# Designing a minibinder against a UspA domain-containing protein

The site on this UspA domain-containing protein poses a mixed chemical problem. A strand offers backbone groups that need hydrogen-bond partners, nonpolar side chains beside it invite burial, and charged residues lie around them. A binder has to accommodate all three in one pose.

Target sequence: MDGEGKVVVGVDGSDSSVEALRLAARLAPGLGARVHAVACWHFPEMYAGYIPPDFEAFETSAAKVLAQSVEKAFGPDVPETLTSELVRGPAPATLVEAAAGAAMLVVGRRGHGGFMGLHLGSVSTACVAHAECPVLVVHTKEDHHSNHHFRRGAAAKDAAKG

Starting minibinder, 89 residues: QKEKKREEEVIRIMLNLILEFLKKIEKEKDEEKGLELILRFPDGEFMYFGFDEEGPRIYIEIGEVDKKENQEYYEEYEEKKEEKKEKKQ

This is the structural model for those sequences.
């Protein structure tokens, strides 16, 4: 197996990104590739001389999301060749750049509508429009009865919009 | 020719994944609500697979993607790219 190829997965803690990890693990061997999980963290725009007091919390939170997503996707059966990375930057551009030279890019979807009647979030939109490799967009429907058990970290972000 | 062979391999693998997913759901009477997949190739060709309570749906479009629709996505991408660029400075 050529260990130089990669299937890049964008991970944000959503159910769809966890499923994207699982599918990437199934795809990668046939492509002669390994899974490379990327979580992006983004720090609100700053003017010169201003540093938010919780700067390290953004990176630490992304690291937790990445670790939790991998654990949720695989439990004890994490692929031995899986690598992961935290990258600072806005997720759309960052994932497209991380996918340069990759065999494939796998990301989650948000919403319904938009492209061909399917609504894509800003990340999947950018990946579909600009990635130079095949892009797989993944969406799983949520179970209303068990959402809060599954979405502890991610739900806090989405609940603010309510 | 090289891209065409890679695209065929990706499609083959994706079809196998879809088959395995359907077997898993039937075998377990899986309570998962559904799965939607969009596979897009750089040339604009795409394949859609959807599954929910009403059953599977597959769409395949061969050809170029509408440039007007891609232009809208491009503008959104450029905006995010500028934000990243400013952070590196």
């Amino acid at each position: 197996m050529d260990g130089e190829g990669k299937v890049v997965v964008g991970v944000d803690g959503s159910d769809s990104s966890v499923e994207a990890l699982r599918l990437a693990a199934r795809l990668a061997p046939g492509l002669g590739a390994r899974v490379h999980a990327v979580a992006c963290w983004h720090f609100p725009e700053m003017y010169a001389g201003y540093i938010p007091p919780d700067f390290e919390a953004f990176e630490t939170s992304a690291a937790k999301v990445l670790a939790q997503s991998v654990e949720k996707a695989f439990g004890p059966d994490v692929p031995e060749t899986l690598t992961s990375e935290l990258v600072r930057g806005p997720a759309p551009a960052t994932l497209v750049e991380a996918a340069a030279g990759a065999a494939m890019l796998v990301v989650g979807r948000r919403g319904h509508g938009g492209f061909m009647g399917l609504h894509l979030g800003s990340v999947s939109t950018a990946c579909v429009a600009h990635a130079e490799c095949p892009v797989l967009v993944v969406h799983t429907k949520e179970d209303h009865h068990s959402n809060h058990h599954f979405r502890r970290g991610a739900a806090a972000k989405d609940a603010a919009k309510g | 020719q090289k891209e065409k062979k890679r695209e065929e391999e990706v499609i083959r693998i994706m079809l196998n994944l879809i088959l395995e997913f359907l077997k898993k759901i039937e075998k377990e009477k899986d309570e998962e609500k559904g799965l939607e997949l969009i596979l897009r190739f750089p040339d604009g060709e795409f394949m859609y697979f959807g599954f929910d309570e009403e059953g599977p749906r597959i769409y395949i479009e061969i050809g170029e993607v509408d440039k007007k629709e891609n232009q809208e996505y491009y503008e959104e991408y450029e905006e995010k790219k500028e934000e990243k660029k400013e952070k590196k400075q």

All structures and outcomes here are computed predictions, not measurements.

At the start, the binder's strand 1 pairs with the backbone of target V135, V137 and H139. Its helix 1 lies against target R26, L27 and L31, while its helix 2 reaches target A93, T125 and H130. Residues belong to the binder unless marked as the target's. Each variant is made from the running best, initially the starting design, and compared with it.

## 1. L37Q+F41L

In strand 1, L37 touches target L136 and V138, and F41 rests on target P134. The variant ranks worse, and no reliable pose emerges. Burying a polar glutamine or losing an aromatic ring against proline could be responsible.

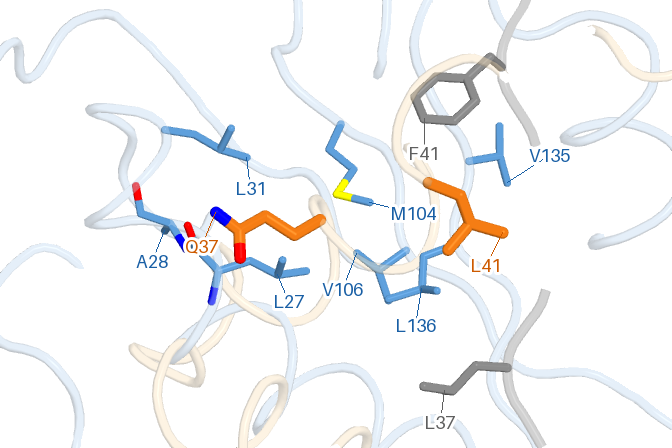
L37Q+F41L overlaid on the earlier pose near target L27, M104 and L136, with old side chains gray, new ones orange and target residues blue. These views use one predicted model apiece and draw its polar contacts as dashes; the description keeps to bonds found in a majority of the models.

## 2. E20D

E20, in helix 1, forms a salt bridge with target R26. Predicted binding is essentially unchanged. The shorter aspartate keeps the bridge as the pose adjusts, suggesting that either acid serves.

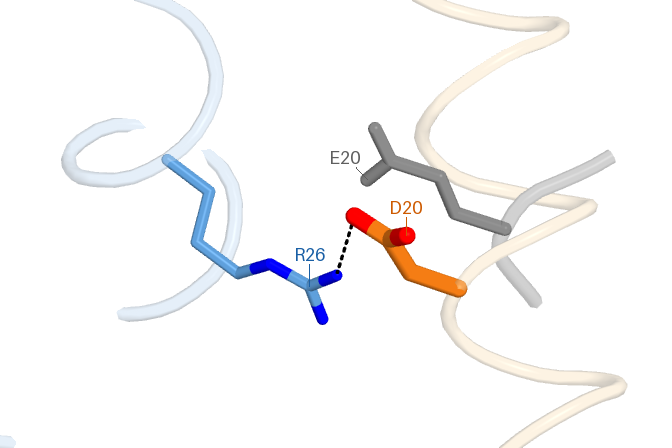
E20D beside target R26.

## 3. R40V+F46Y

R40, in strand 1, touches target V128, pairs with target V135 and hydrogen-bonds to the backbone of target C127, V128 and A131. F46, in strand 2, contacts target M116. Predicted binding is greatly improved, and this becomes the running best.

V40 keeps the packing and strand pairing but loses arginine's other hydrogen bonds, while Y46 still meets target M116. In the shifted pose, F21 reaches target L23. Valine favors strands and avoids the cost of burying a charge, which may help, but neither edit can be credited alone.

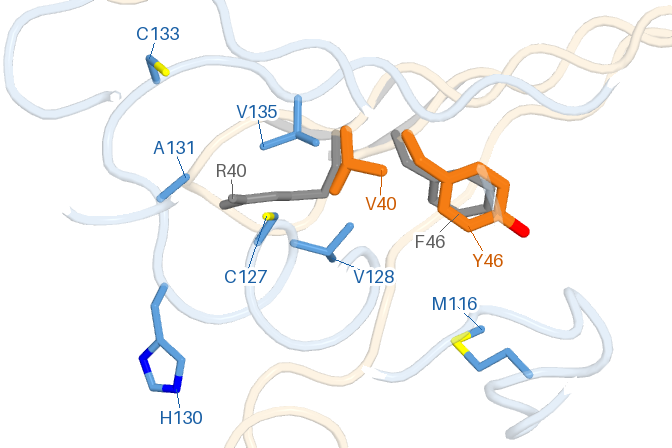
R40V+F46Y with target M116, V128, A131 and V135.

## 4. F21L

F21, in helix 1, now lies against target L23. Predicted affinity is higher with leucine, so the edit joins R40V+F46Y in the running best. L21 keeps the contact, and L37 also reaches target L23, although some contacts elsewhere disappear. The smaller side chain may let helix and strand settle together around that target leucine.

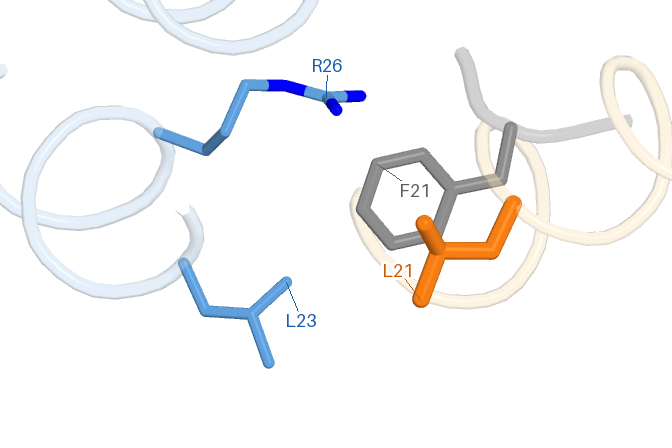
F21L near target L23 and R26.

## 5. L17V+E28R

In helix 1, L17 touches target L23, R26 and L27, whereas E28 has no persistent partner. The variant is inferior by the score. V17 retains only target L27, R28 finds no lasting contact, and I13 and M14 lose packing. Either the shorter side chain or the reversed charge might displace the helix.

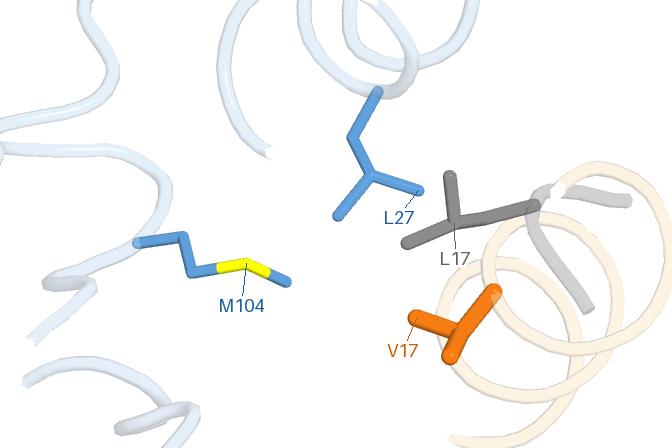
L17V near target L27 and M104, with the old binder overlaid on the new pose.

## 6. Y77I

Y77, in helix 2, covers target P92 and A93. The edit is expected to reduce affinity. The pose moves and I77 makes no consistent contact, probably because isoleucine lacks the ring's reach and flat surface.

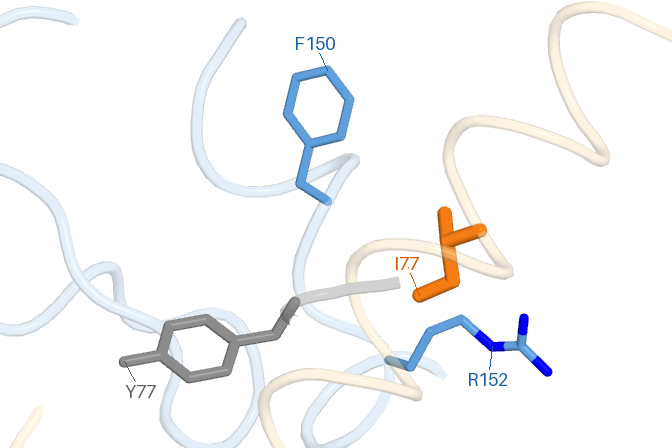
Y77I with target F150 and R152, the old binder superimposed on the new pose.

## 7. G63V

G63 sits in strand 3 without a regular target partner. The variant ranks far worse. V63 has no partner either, yet I13 leaves target L27, G30 and L31, while M14 gains target L31, M104 and P134. Added bulk may disturb the binder's own fold and so move helix 1.

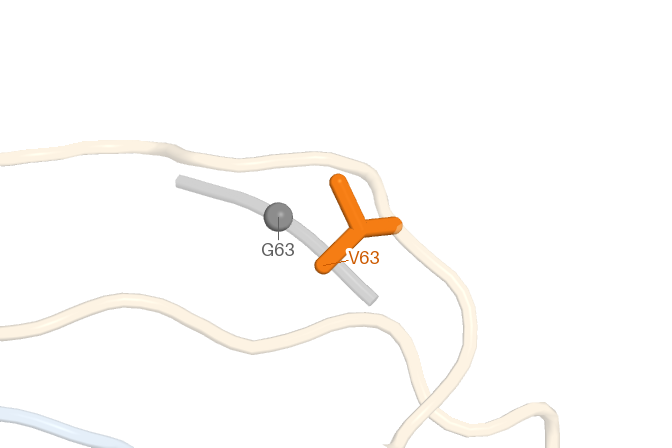
G63V, with no target residue near enough to draw.

## 8. E20L+E36D

E20 forms a salt bridge with target R26. E36, in strand 1, forms another with target R109 and pairs with the backbone of target H139. Predicted affinity is much lower.

Both bridges vanish and I13 loses its packing, although D36 adds contacts with target H139. Leucine has no charge and aspartate may be too short to reach, but their shares of the loss are unknown.

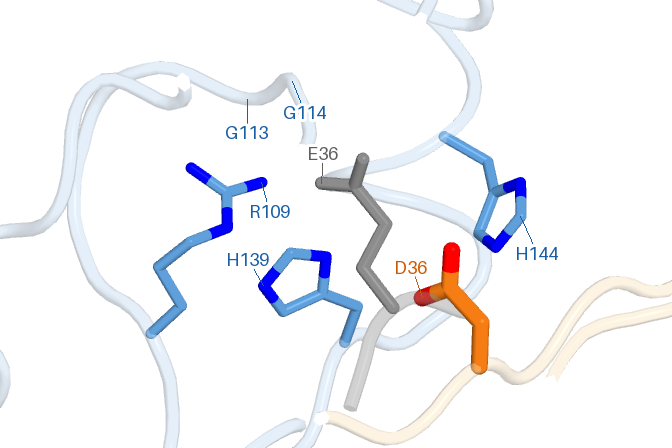
E36D near target R109 and H139.

## 9. I38L

I38, in strand 1, pairs with the backbone of target V137. The variant ranks about the same and is not kept. L38 preserves the hydrogen bond, as seems reasonable for an interaction between main-chain atoms.

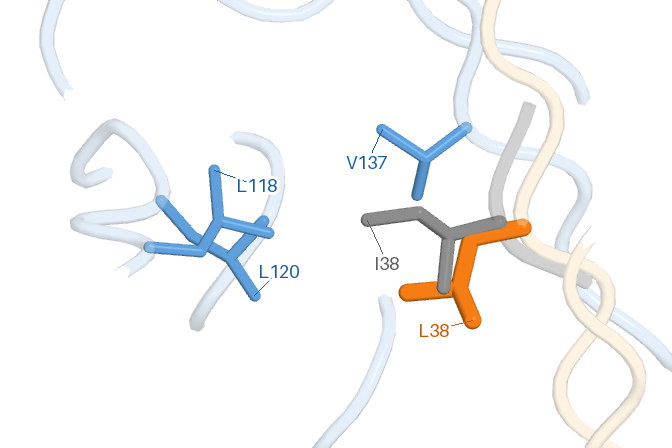
I38L with target L118, L120 and V137.

## 10. E28R+L37R

E28 lacks a stable target contact, while L37 nestles against target L23 and V138. Predicted binding is greatly reduced, and the binder cannot be placed with confidence. Both glutamine and arginine at position 37 now accompany an uncertain pose. This suggests a need for a nonpolar side chain, though neither edit is made alone.

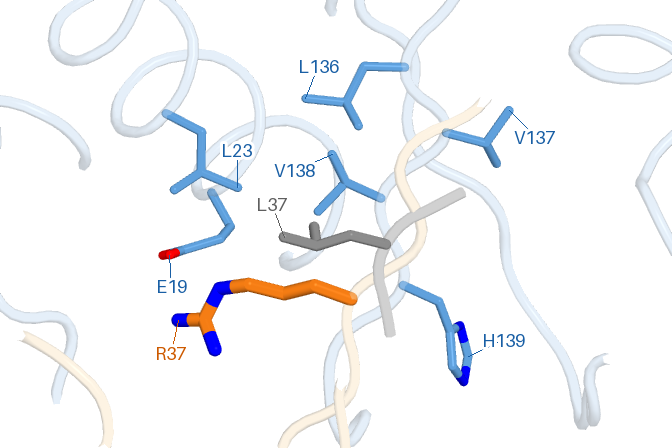
L37R overlaid on the earlier pose near target E19, L23 and V138.

## 11. L17V+K87A

L17 contacts target L23, R26 and L27, and K87, in helix 2, only grazes target E45. Predicted affinity is about level, so the running best stands. V17 keeps target R26 and L27, and A87 has no regular partner. The lysine's fleeting contact appears dispensable.

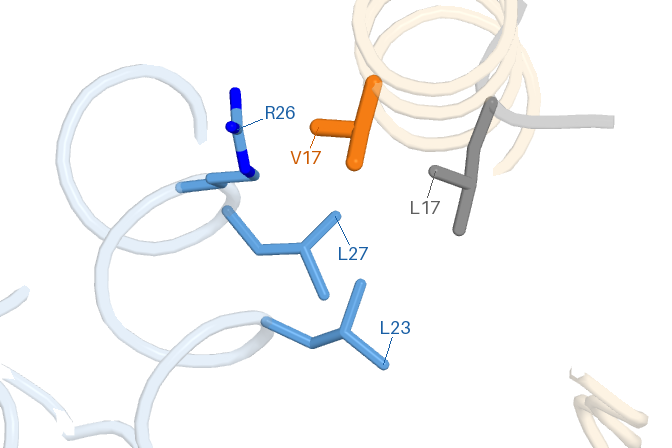
L17V beside target L23, R26 and L27.

## 12. K24V+Y77L

K24, in helix 1, holds a positive charge near that of target R26, and Y77 touches target P92 and A93. The variant ranks worse.

V24 meets target L23 and R26, L77 moves to target S122, and I13 and M14 lose contacts. As with Y77I, losing the ring may be costly, here outweighing any relief of repulsion, but K24V could also contribute.

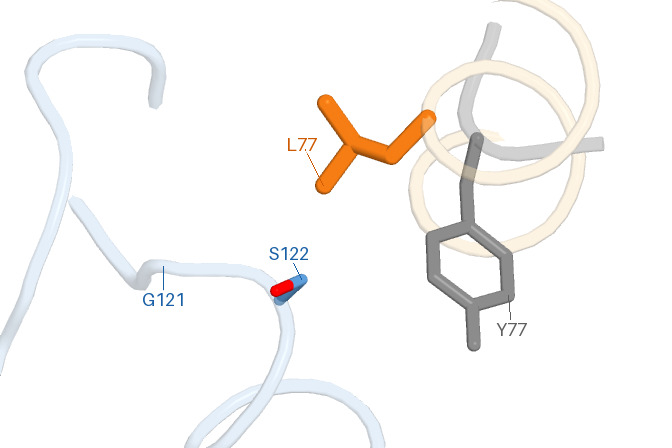
Y77L near target G121 and S122, with the old binder overlaid on the new pose.

## 13. L17V

L17, which spans target L23, R26 and L27, is now edited alone. Predicted binding is effectively unchanged, and leucine stays. V17 gives up only target L23. The decline in variant 5 therefore probably involves E28R, alone or in combination with valine.

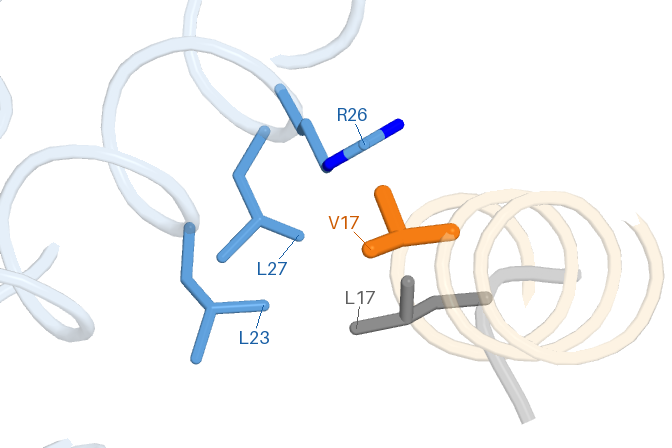
L17V with target L23, R26 and L27.

## 14. N16L

N16, in helix 1, has no sustained target contact. The variant is far inferior by the score. L16 reaches target G30 and L31, but I13 loses target L27 and G30, and M14 loses target L136. The new nonpolar side chain seems to compete with I13, drawing the helix into a less favorable position.

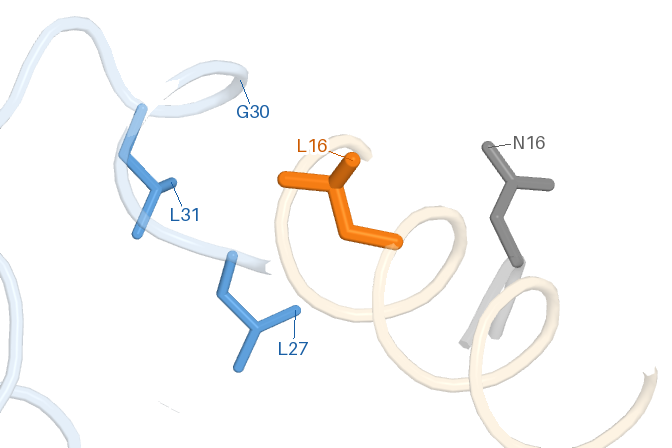
N16L near target L27, G30 and L31.

## 15. Y48R

Y48, in strand 2, leans on target F115. Predicted affinity is lower. R48 instead hydrogen-bonds to the backbone of target G117, and I13 loses its contacts. The new bond apparently does not compensate for the lost aromatic packing and altered pose.

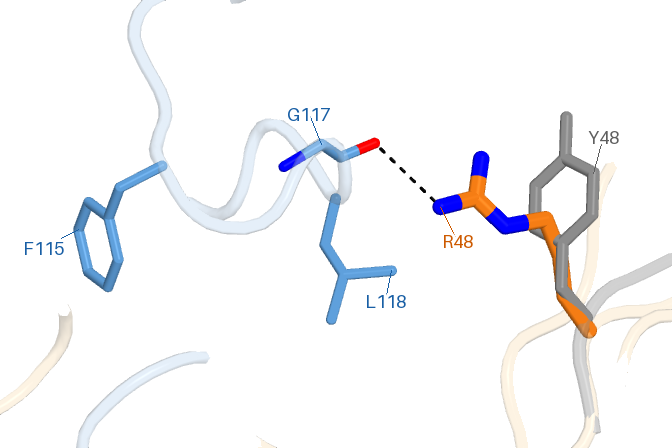
Y48R with target F115, G117 and L118.

## 16. E28K+I38L

E28 has no regular partner, and I38 pairs with target V137. The variant is comparable by the score and is not carried forward. K28 remains unengaged, L38 keeps the pairing and touches target F115, and E36 adds a hydrogen bond to target H139. Extra contacts need not improve predicted binding.

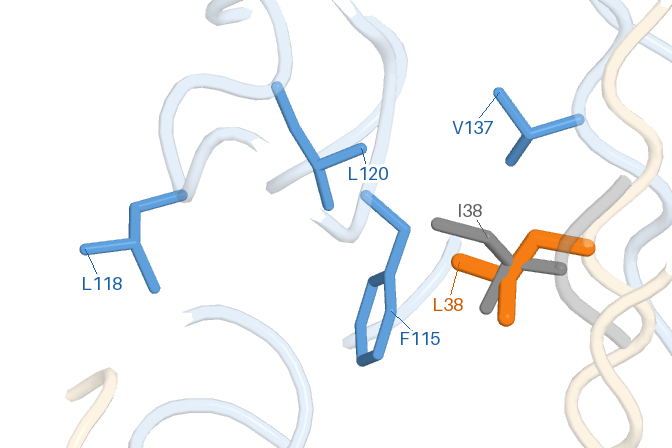
I38L near target F115, L118, L120 and V137.

## 17. E28L

This edit makes E28, a helix 1 residue with no lasting target contact, nonpolar. The variant ranks far worse. L28 also finds no partner, and L17 loses target R26 as the pose moves. The contacts do not readily explain so large a decline. Nor does charge alone, since the lysine variant holds level while both arginine variants fall.

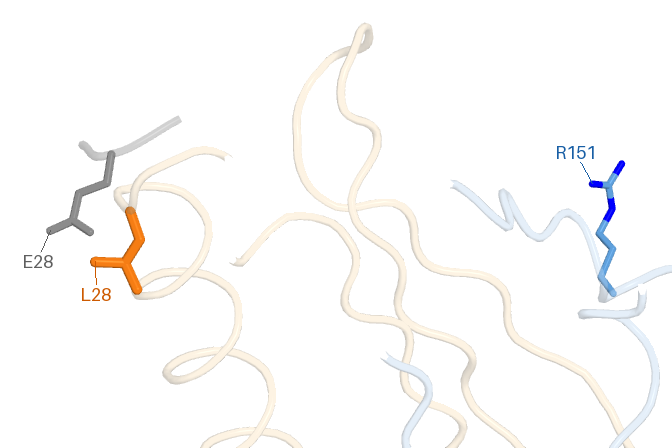
E28L with target R151.

## What the target wants

The overall best is variant 4, carrying F21L+R40V+F46Y. It ranks far better than the start, and its interface is predicted with confidence.

Final sequence: QKEKKREEEVIRIMLNLILELLKKIEKEKDEEKGLELILVFPDGEYMYFGFDEEGPRIYIEIGEVDKKENQEYYEEYEEKKEEKKEKKQ

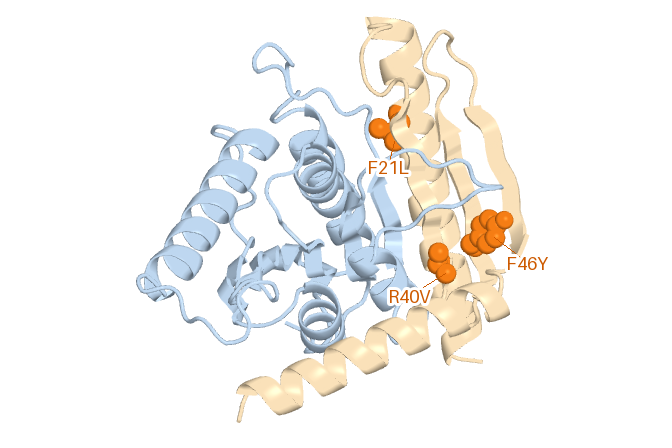
The final complex, with the target pale blue, the binder pale orange and the side chains changed by F21L+R40V+F46Y as orange spheres.

The predictions favor a strand whose positions 36, 38 and 40 pair with target H139, V137 and V135. Along it they favor nonpolar L37 against target L23 and V138, either isoleucine or leucine at 38, and V40, whose benefit is seen only together with Y46. F41 and P42 cover target P134.

On helix 1, they favor nonpolar I13, M14, L17 and L21 across target L23, L27, L31 and L136. Leucine is preferred to phenylalanine at 21, and valine is tolerated at 17. Around this core, the better-ranked designs keep an acid at 20 for target R26, glutamate at 36 for target R109, and aromatic rings at 48 and 77 for target F115 and P92, respectively.

The predictions argue against polar residues at 37, losing both salt bridges, and replacing those rings. They also disfavor leucine at 16 or 28 and valine at 63: a position without target contacts is not necessarily free to change.